A nanobody against a cupin domain protein

A proline, set in a strand between a phenylalanine and a tryptophan, marks the site where this nanobody meets its target, the (S)-ureidoglycine aminohydrolase cupin domain-containing protein of Candidatus Methylacidithermus pantelleriae. All structures and outcomes here are computer predictions, not measurements.

Target: MYLRPREREKALKREVHLGFFFPPKEKSRYGIPMSKGVAMKIQVQSHPPKEKLEALQVDQWPIWTKEPSRFPWHYDSSETCYILEGEALVTPLGANESVRIREGDLVHFPAGLSCHWEVVRPIRKRYRLGASPAQEP

Starting nanobody: QVQLVESGGGLVQAGGSLRLSCVVSGSTLSKYFAGWYRQAPGKQRELVAAISRRGTPNYVDSVKGRFTISKDNAKKTVYLQMNSLKPEDTADYFCNLGGDRHPSGNVWGQGTQVTVSS

A model of the two together, with the target as the first chain:
């Protein structure tokens, strides 16, 4: 999710206004996501800028396809994928809600995640198995 | 072609135990992580336990401490040890495999029924 730089407008002042709120406790976390709990989250960026897809070289990633089906999945290493067609609901083990992914989404699955996949419409995605978590800055 | 056969279900009193087995044929088990799902009448099939390729288990809260998933790669078998069974554990239990980056087809077994009476 890399925008153009225009200085990203240090103008992060929005954070200042957004004061609606705070994660529970340990304010010291930030602004910043919790390093562990957040590291287990599925991250979705809908319709990322074309420049980002080009920088990641998504067109060189292998393709995976799957018909409507339900199956377990575990990510021994992280995976980043870009959904070319279709739709799936991915539910982390123990979670109450699914994460919907569909055409135009760039998705990151953290290493260590166990989940349930439900492919709702035949899916086609480009995927790349993750480097170390440290590459996500 | 990969095939799965579940067994070990049956009728058991509340507080009892059952051990489910899922025998995998047509491939090595070590390529896959595995999950046990259950489906009660009128409900959607839900994942209740999973085990990674390296053997790391994960569970939903409602079965933690009571159920243990394990696997034996040499015997190509995935197990679910279910202890302290409750009537709400009554369901059809299914194993499934995932983890192949290019999985072919749907890899589900036929299931095994567990009925827990009060």
């Amino acid at each position: 999710m890399y925008l153009r730089p225009r200085e990203r407008e240090k103008a992060l002042k929005r954070e200042v206004h957004l004061g609606f709120f705070f994660p529970p406790k340990e304010k010291s976390r930030y602004g910043i996501p919790m390093s562990k709990g957040v590291a287990m989250k599925i991250q979705v960026q809908s319709h990322p800028p074309k420049e980002k897809l080009e920088a990641l070289q998504v067109d060189q990633w292998p393709i995976w396809t799957k018909e409507p089906s339900r199956f377990p999945w575990h990510y021994d290493s992280s995976e980043t994928c870009y959904i070319l067609e279709g739709e799936a609901l991915v539910t982390p083990l123990g979670a109450n809600e699914s994460v919907r992914i569909r055409e135009g989404d760039l998705v990151h699955f953290p290493a260590g995640l166990s989940c349930h996949w439900e492919v709702v419409r035949p899916i086609r995605k480009r995927y790349r198995l993750g480097a170390s978590p440290a590459q996500e800055p | 072609q990969v095939q799965l056969v579940e067994s070990g279900g049956g009728l058991v009193q509340a507080g009892g135990s059952l051990r489910l087995s899922c025998v995998v044929s047509g491939s090595t088990l070590s390529k896959y992580f595995a999950g046990w799902y259950r489906q009660a009448p009128g409900k959607q099939r839900e994942l209740v336990a999973a085990i990674s390729r390296r053997g790391t288990p994960n569970y939903v809260d409602s079965v933690k401490g009571r159920f243990t998933i394990s696997k034996d790669n040499a015997k190509k078998t995935v197990y679910l040890q279910m202890n302290s069974l409750k009537p709400e554990d009554t369901a059809d239990y299914f194993c499934n495999l995932g983890g192949d980056r290019h999985p072919s087809g749907n890899v589900w077994g036929q299931g095994t029924q567990v009925t827990v009476s009060s």

Numbering is sequential along each chain, with no antibody scheme, and mutations always belong to the binder. At the start, the target's Pro72 is surrounded by binder Phe33 in CDR1, Tyr37 in the framework and Asn96 in CDR3. Binder Ser52 rests against target His74, and framework Leu47 and Val60 meet target Leu93. This design is the current lead until a variant displaces it.

Gly35Leu/Gly99Ile/Asp100Gly is predicted to bind worse, and no reliable pose emerges. The original residues only graze the target, Gly35 at Pro72 and the CDR3 pair around Trp73. Glycine often occupies tight spaces, so the two added hydrophobic side chains may not fit.

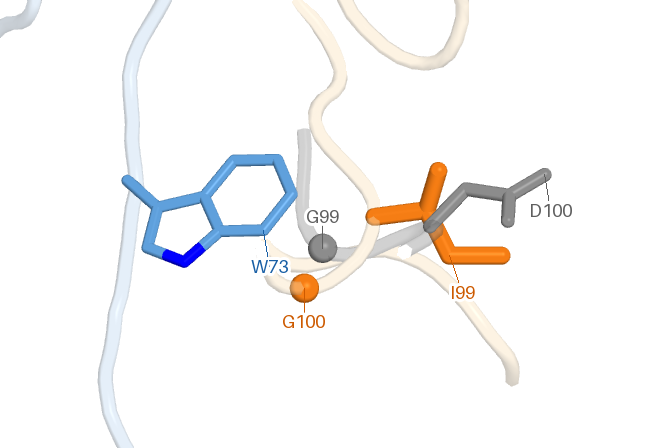
Asp100Gly and Gly99Ile on the earlier pose near target Trp73, with old side chains gray, new ones orange and the target blue. Each close-up shows one of several predicted models, with close polar atoms joined by dashes; the text counts only contacts that most of the models share.

Arg101Ser/His102Asp/Pro103Asp, in CDR3, is predicted to bind better and becomes the current lead. None of the new residues holds a steady contact, and the old ones touched little. Elsewhere, binder Leu47, Arg54 and Val60 gain packing on target Cys115, Asp76 and Gly94, while Tyr37 loses a hydrogen bond to the target's Phe71 backbone. A more acidic loop might suit the nearby target Lys66, but the contacts do not establish that.

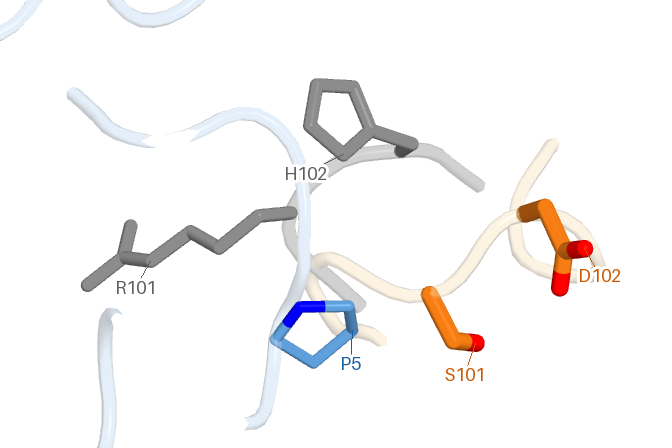
Arg101Ser and His102Asp near target Pro5, with the old binder overlaid on the new pose.

With Phe33Gln/Ser52Tyr, predicted binding is far worse and placement becomes uncertain. Phe33 had covered target Trp73 and His74, with CDR2 Ser52 also against His74. Glutamine may be too polar for those rings, or tyrosine too large for the serine's space.

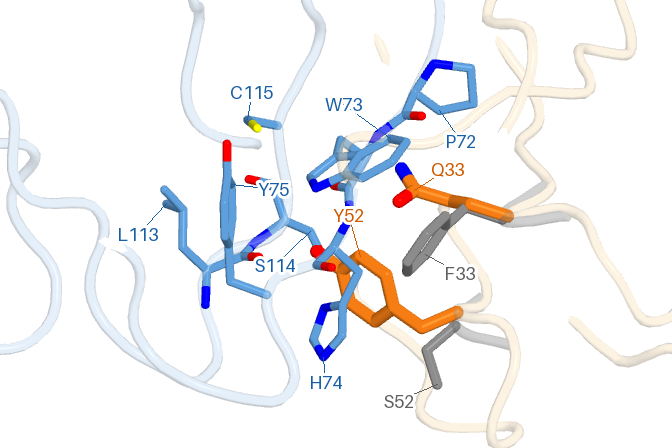
Phe33Gln and Ser52Tyr on the earlier pose, beside target Pro72, Trp73 and His74.

Gly98Ala/Asp100Gly/Ser104Tyr is also predicted to bind far worse, with no dependable pose. In the current lead, Asp100 and Ser104 hydrogen-bond to target Trp64 and Lys66, and Gly98 skims the Pro72 strand. The variant replaces both small polar partners and may crowd CDR3.

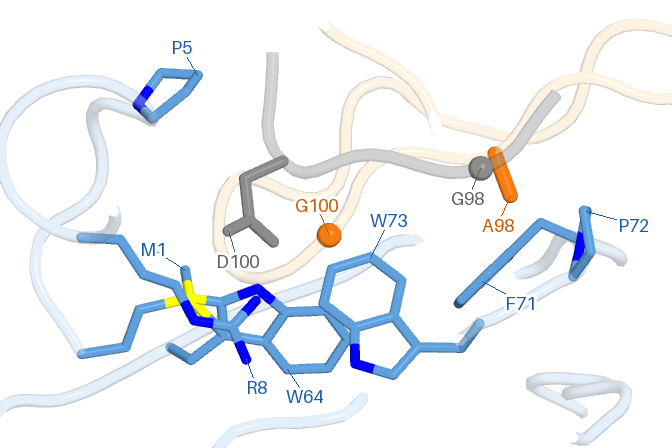
Asp100Gly and Gly98Ala on the earlier pose, near target Trp64, Phe71, Pro72 and Trp73.

For Leu97Phe/Gly98Asp/Asp100Asn, the prediction is much worse binding. The model cannot settle on a complex. Leu97 and Gly98 lay beside target Phe71 and Pro72, a nonpolar surface that could poorly accommodate a buried charge, and asparagine may not reproduce Asp100's bond to target Trp64.

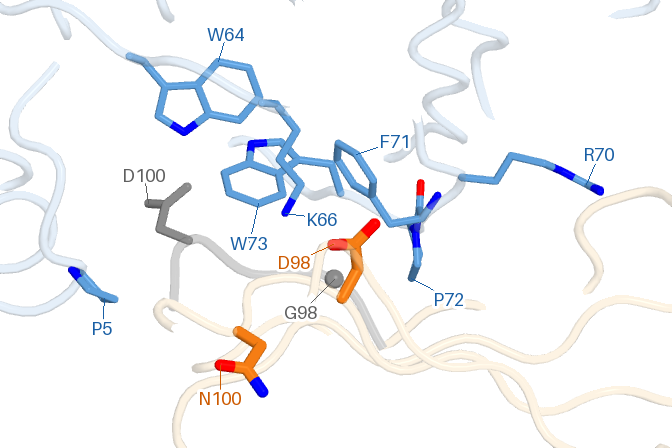
Asp100Asn and Gly98Asp on the earlier pose, near target Trp64, Phe71 and Pro72.

Phe33Val/Arg54Gly is predicted to bind far better and takes over as the current lead. Val33 packs against target Pro72 as well as the Trp73 and His74 that phenylalanine reached, suggesting that a compact hydrophobic group seats more snugly. Gly54 in CDR2 gives up a salt bridge to target Asp76. Meanwhile binder Arg53 gains packing on target Trp73, Asp102 pairs with target Lys66, and Asp100 loses its bond to target Trp64.

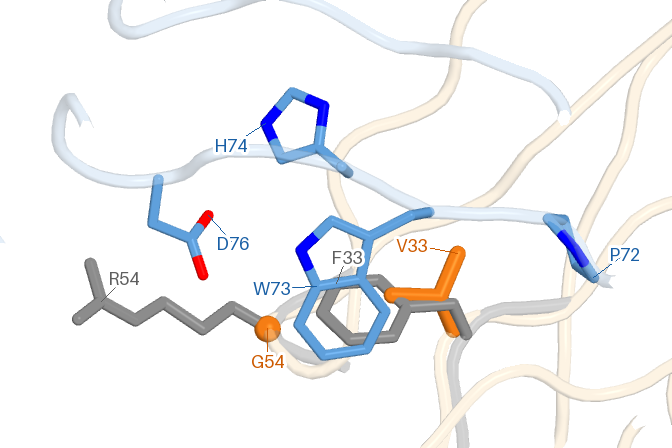
Phe33Val and Arg54Gly with target Pro72, Trp73, His74 and Asp76.

Tyr59Phe/Asn96His/Leu97Val is predicted to bind much worse and yields no trustworthy pose. Of the three original residues, only Asn96 packed firmly, against target Pro72. A rigid histidine ring could be awkward there, though the other mutations may contribute.

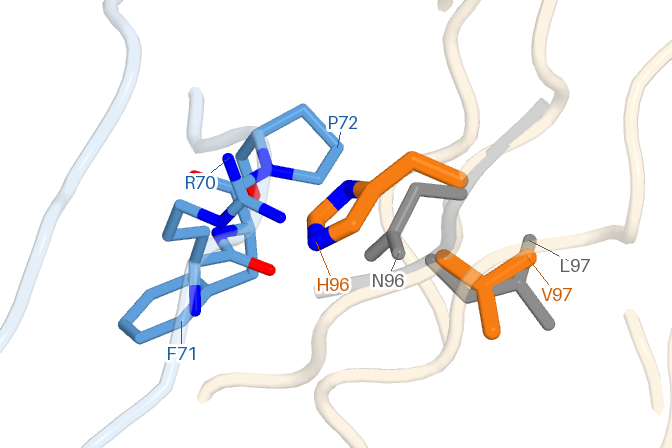
Asn96His and Leu97Val on the earlier pose, beside target Arg70, Phe71 and Pro72.

The CDR2 variant Thr56Ile/Asn58Ser/Tyr59Leu is predicted to bind better, making it the current lead. Ser58 keeps asparagine's hydrogen bond to target Ser114 with a shorter side chain. Ile56 newly brushes target His74, and Leu59 touches target Leu93 as lightly as tyrosine did. These small shifts do not clearly explain the gain.

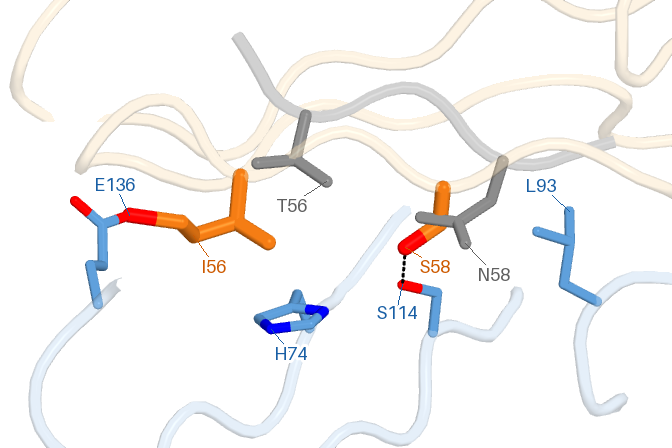
Asn58Ser and Thr56Ile with target His74, Leu93 and Ser114.

Ser101Arg/Asp102Gly leaves predicted binding about the same, so the current lead stays. Ser101's backbone bond and Asp102's salt bridge to target Lys66 disappear, but so does Asp102's close approach to the like-charged target Glu67. New backbone hydrogen bonds, from binder Ser104 to target Lys66 and binder Gly105 to target Arg70, may compensate.

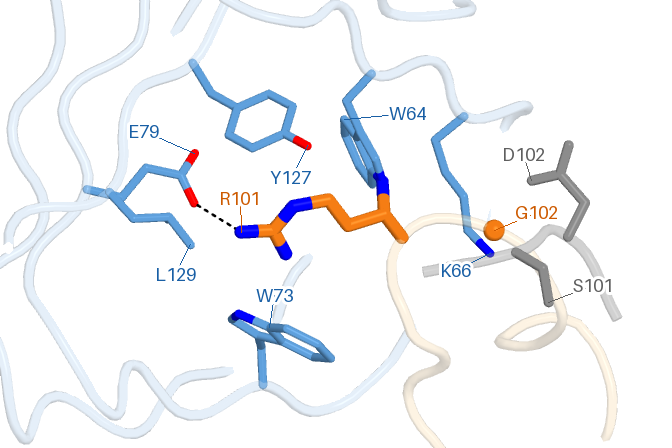
Ser101Arg and Asp102Gly near target Trp64, Lys66 and Trp73, with the old binder overlaid on the new pose.

Gly35Leu/Asn96Asp is predicted to bind far worse. The nanobody adopts a different pose, with Leu35 against target Lys52, away from Pro72. Asn96 had packed on that proline and hydrogen-bonded to the target's Arg70 backbone, whereas Asp96 holds no steady contact. Aspartate lacks the amide's hydrogen-bond donor, and leucine may again be too bulky.

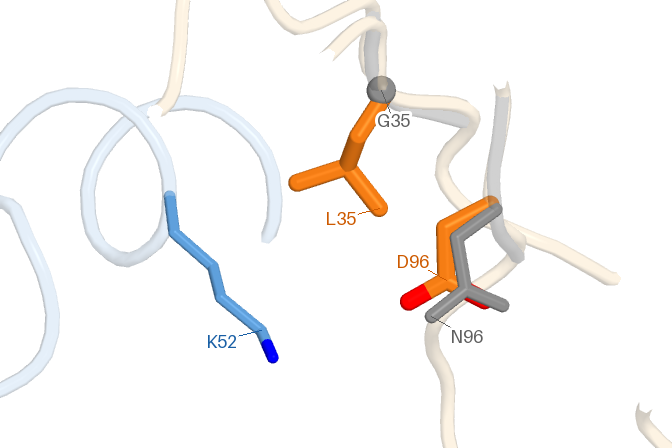
Asn96Asp and Gly35Leu with target Lys52, the old binder overlaid on the new pose.

Predicted binding is far worse for Leu97Ala/Ser101Asn/Asn106Lys, which finds no convincing pose. Asn106 had bonded to the target's Pro68 backbone and packed on its Ser69, a fit that a long, charged lysine may not match. Trimming Leu97 or replacing Ser101 could also reshape CDR3.

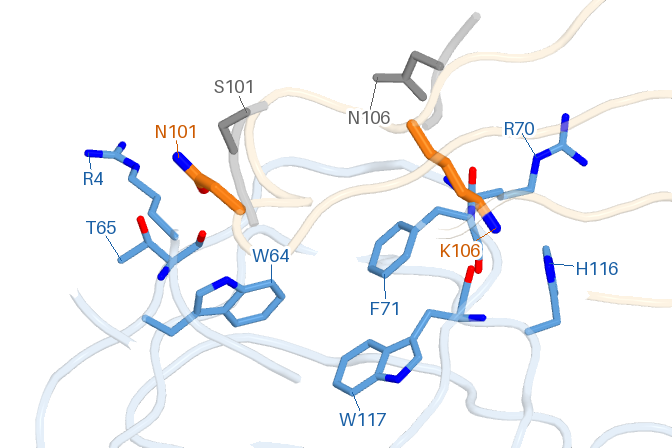
Asn106Lys and Ser101Asn on the earlier pose, near target Trp64, Arg70 and Phe71.

Gly54Arg/Ile56His is predicted to bind about as well as the current lead and is not kept. Arg54 restores the salt bridge to target Asp76, and His56 packs on target His74 more fully than isoleucine. That the bridge returns at no net cost hints that Val33 drove the earlier gain, although no variant isolates it.

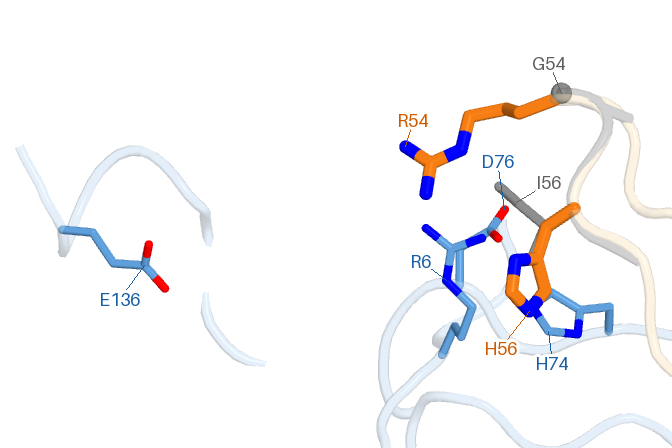
Ile56His and Gly54Arg with target His74 and Asp76.

Val33Pro/Ile56Met is predicted to bind far worse, without a reliable pose. Ile56 was peripheral, while Val33 covered target Pro72, Trp73 and His74. Proline is compact too, but it removes a backbone hydrogen-bond donor and may distort the end of CDR1.

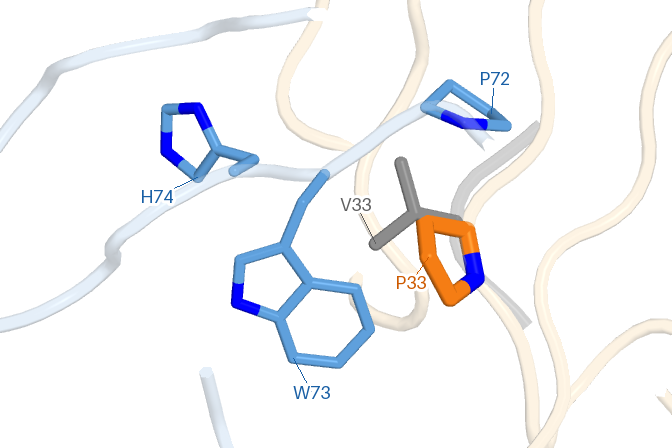
Val33Pro on the earlier pose, against target Pro72, Trp73 and His74.

Gly54Arg/Gly98Pro/Asp100Gly likewise gives much worse predicted binding and no settled complex. Arg54 has already been tolerated, which points toward CDR3. Proline would stiffen the backbone beside target Phe71 to Trp73, and glycine removes the side chain that packs on target Tyr2 in the current lead.

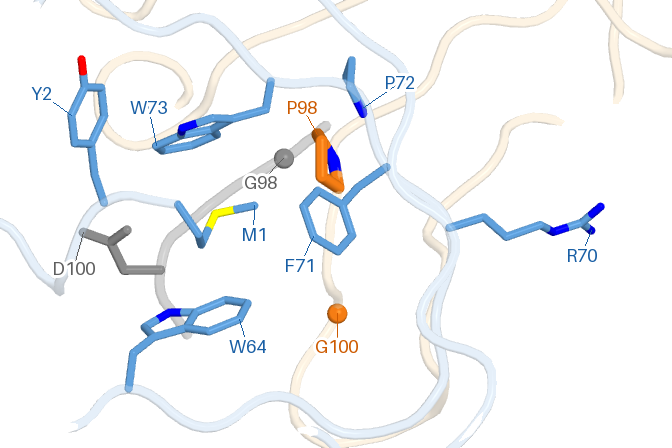
Asp100Gly and Gly98Pro on the earlier pose, near target Tyr2, Phe71, Pro72 and Trp73.

Gly98Ala/Asp102Leu is predicted to bind worse. Ala98 packs on target Phe71, Pro72 and Trp73, which glycine only skimmed, so more contact need not help. Leu102 forfeits the salt bridge to target Lys66, and binder Ser101 loses its bond there too. Since Gly102 was tolerated alongside Arg101, the cost may lie in crowding at 98 or a hydrophobic group among charges.

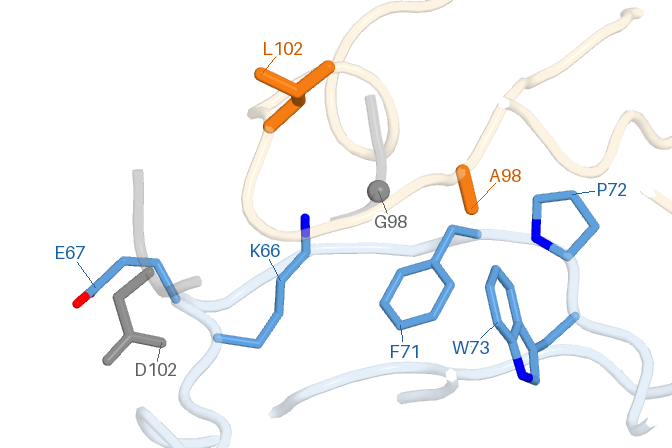
Gly98Ala and Asp102Leu with target Lys66, Glu67, Phe71, Pro72 and Trp73.

With Leu59Phe/Gly99Glu, the nanobody is predicted to bind far worse. The pose shifts, and neither new residue keeps its predecessor's light contacts. Binder Tyr37 and Asn96 come off target Pro72, and Val33 leaves target His74. Position 59 has accepted an aromatic ring before, so glutamate, replacing a glycine near target Trp73, is the likelier cause.

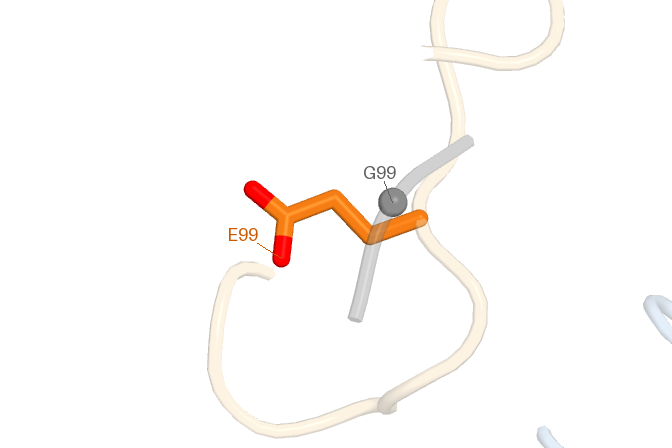
Gly99Glu with the old binder overlaid on the new pose, and no target residue close enough to draw.

Ala34Leu/Ser58Asp/Gly105Tyr is predicted to bind much worse, and its placement is unresolved. Small residues become bulky beside target Pro72 and the target's Ser69 to Phe71 stretch, while a charge replaces the neutral partner of target Ser114. Any of these could be responsible.

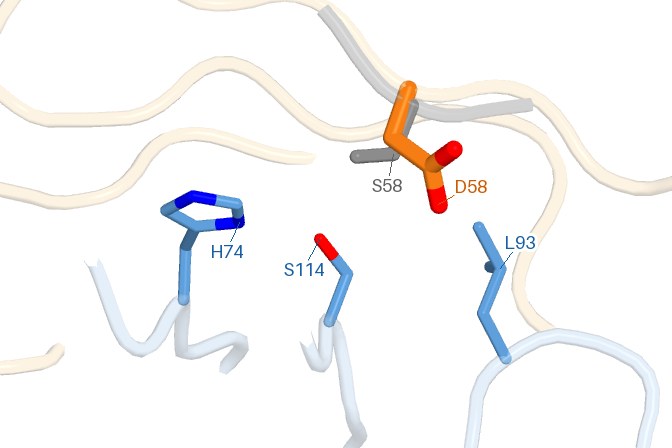
Ser58Asp on the earlier pose, near target His74, Leu93 and Ser114.

Leu59Tyr/Asp102Ser makes no real difference to predicted binding and is not carried forward. Tyr59 grazes target Leu93 as leucine did. Ser102 lets go of target Lys66 and Glu67, but binder Ser104 and Gly105 again bond to target Lys66 and Arg70, suggesting that the salt bridge is replaceable.

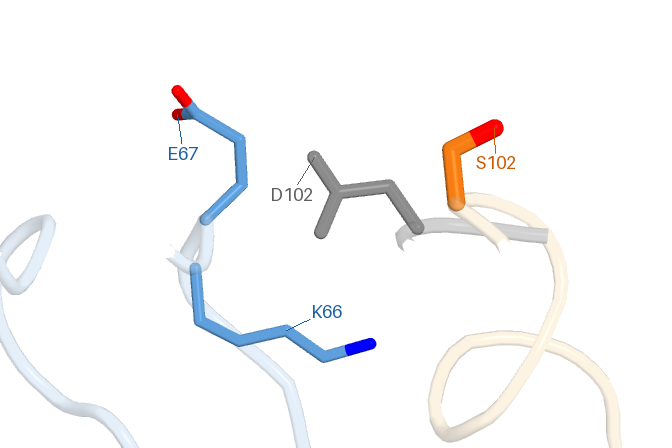
Asp102Ser near target Lys66 and Glu67.

The best design overall combines Arg101Ser/His102Asp/Pro103Asp, Phe33Val/Arg54Gly and Thr56Ile/Asn58Ser/Tyr59Leu. It is predicted to bind far better than the start, with a confidently modelled interface.

Final nanobody: QVQLVESGGGLVQAGGSLRLSCVVSGSTLSKYVAGWYRQAPGKQRELVAAISRGGIPSLVDSVKGRFTISKDNAKKTVYLQMNSLKPEDTADYFCNLGGDSDDSGNVWGQGTQVTVSS

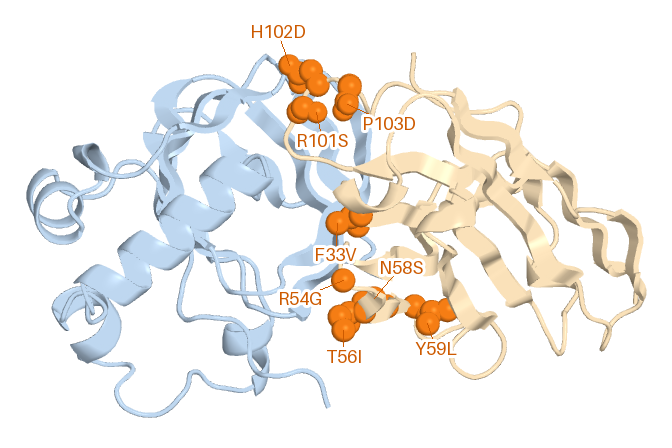
The final complex, with the target pale blue, the binder pale orange and side chains that differ from the start as orange spheres.

The predictions favor a close fit around the target's Pro72, Trp73 and His74, supplied by a compact hydrophobic valine at binder position 33 together with Tyr37, Ser52, Arg53 and Asn96. Framework Tyr37, Leu47 and Val60 extend that surface over target His116 and Leu93. Neutral polar binder residues suit the hydrogen-bonding sites: serine or asparagine at 58 for target Ser114, and asparagines at 96 and 106 for the target backbone. Binder Asp100 is worth retaining, and small or acidic residues at 102 suit the region around target Lys66, while 54, 56 and 59 allow some variety.

The predictions disfavor proline at binder position 33, replacing Leu97, and adding side chains at Gly35, Gly98 or Gly99, though each of these was tested only alongside other mutations. Extra salt bridges at the edge appear to matter less than leaving room for the binder to sit against the target's proline and its aromatic neighbors.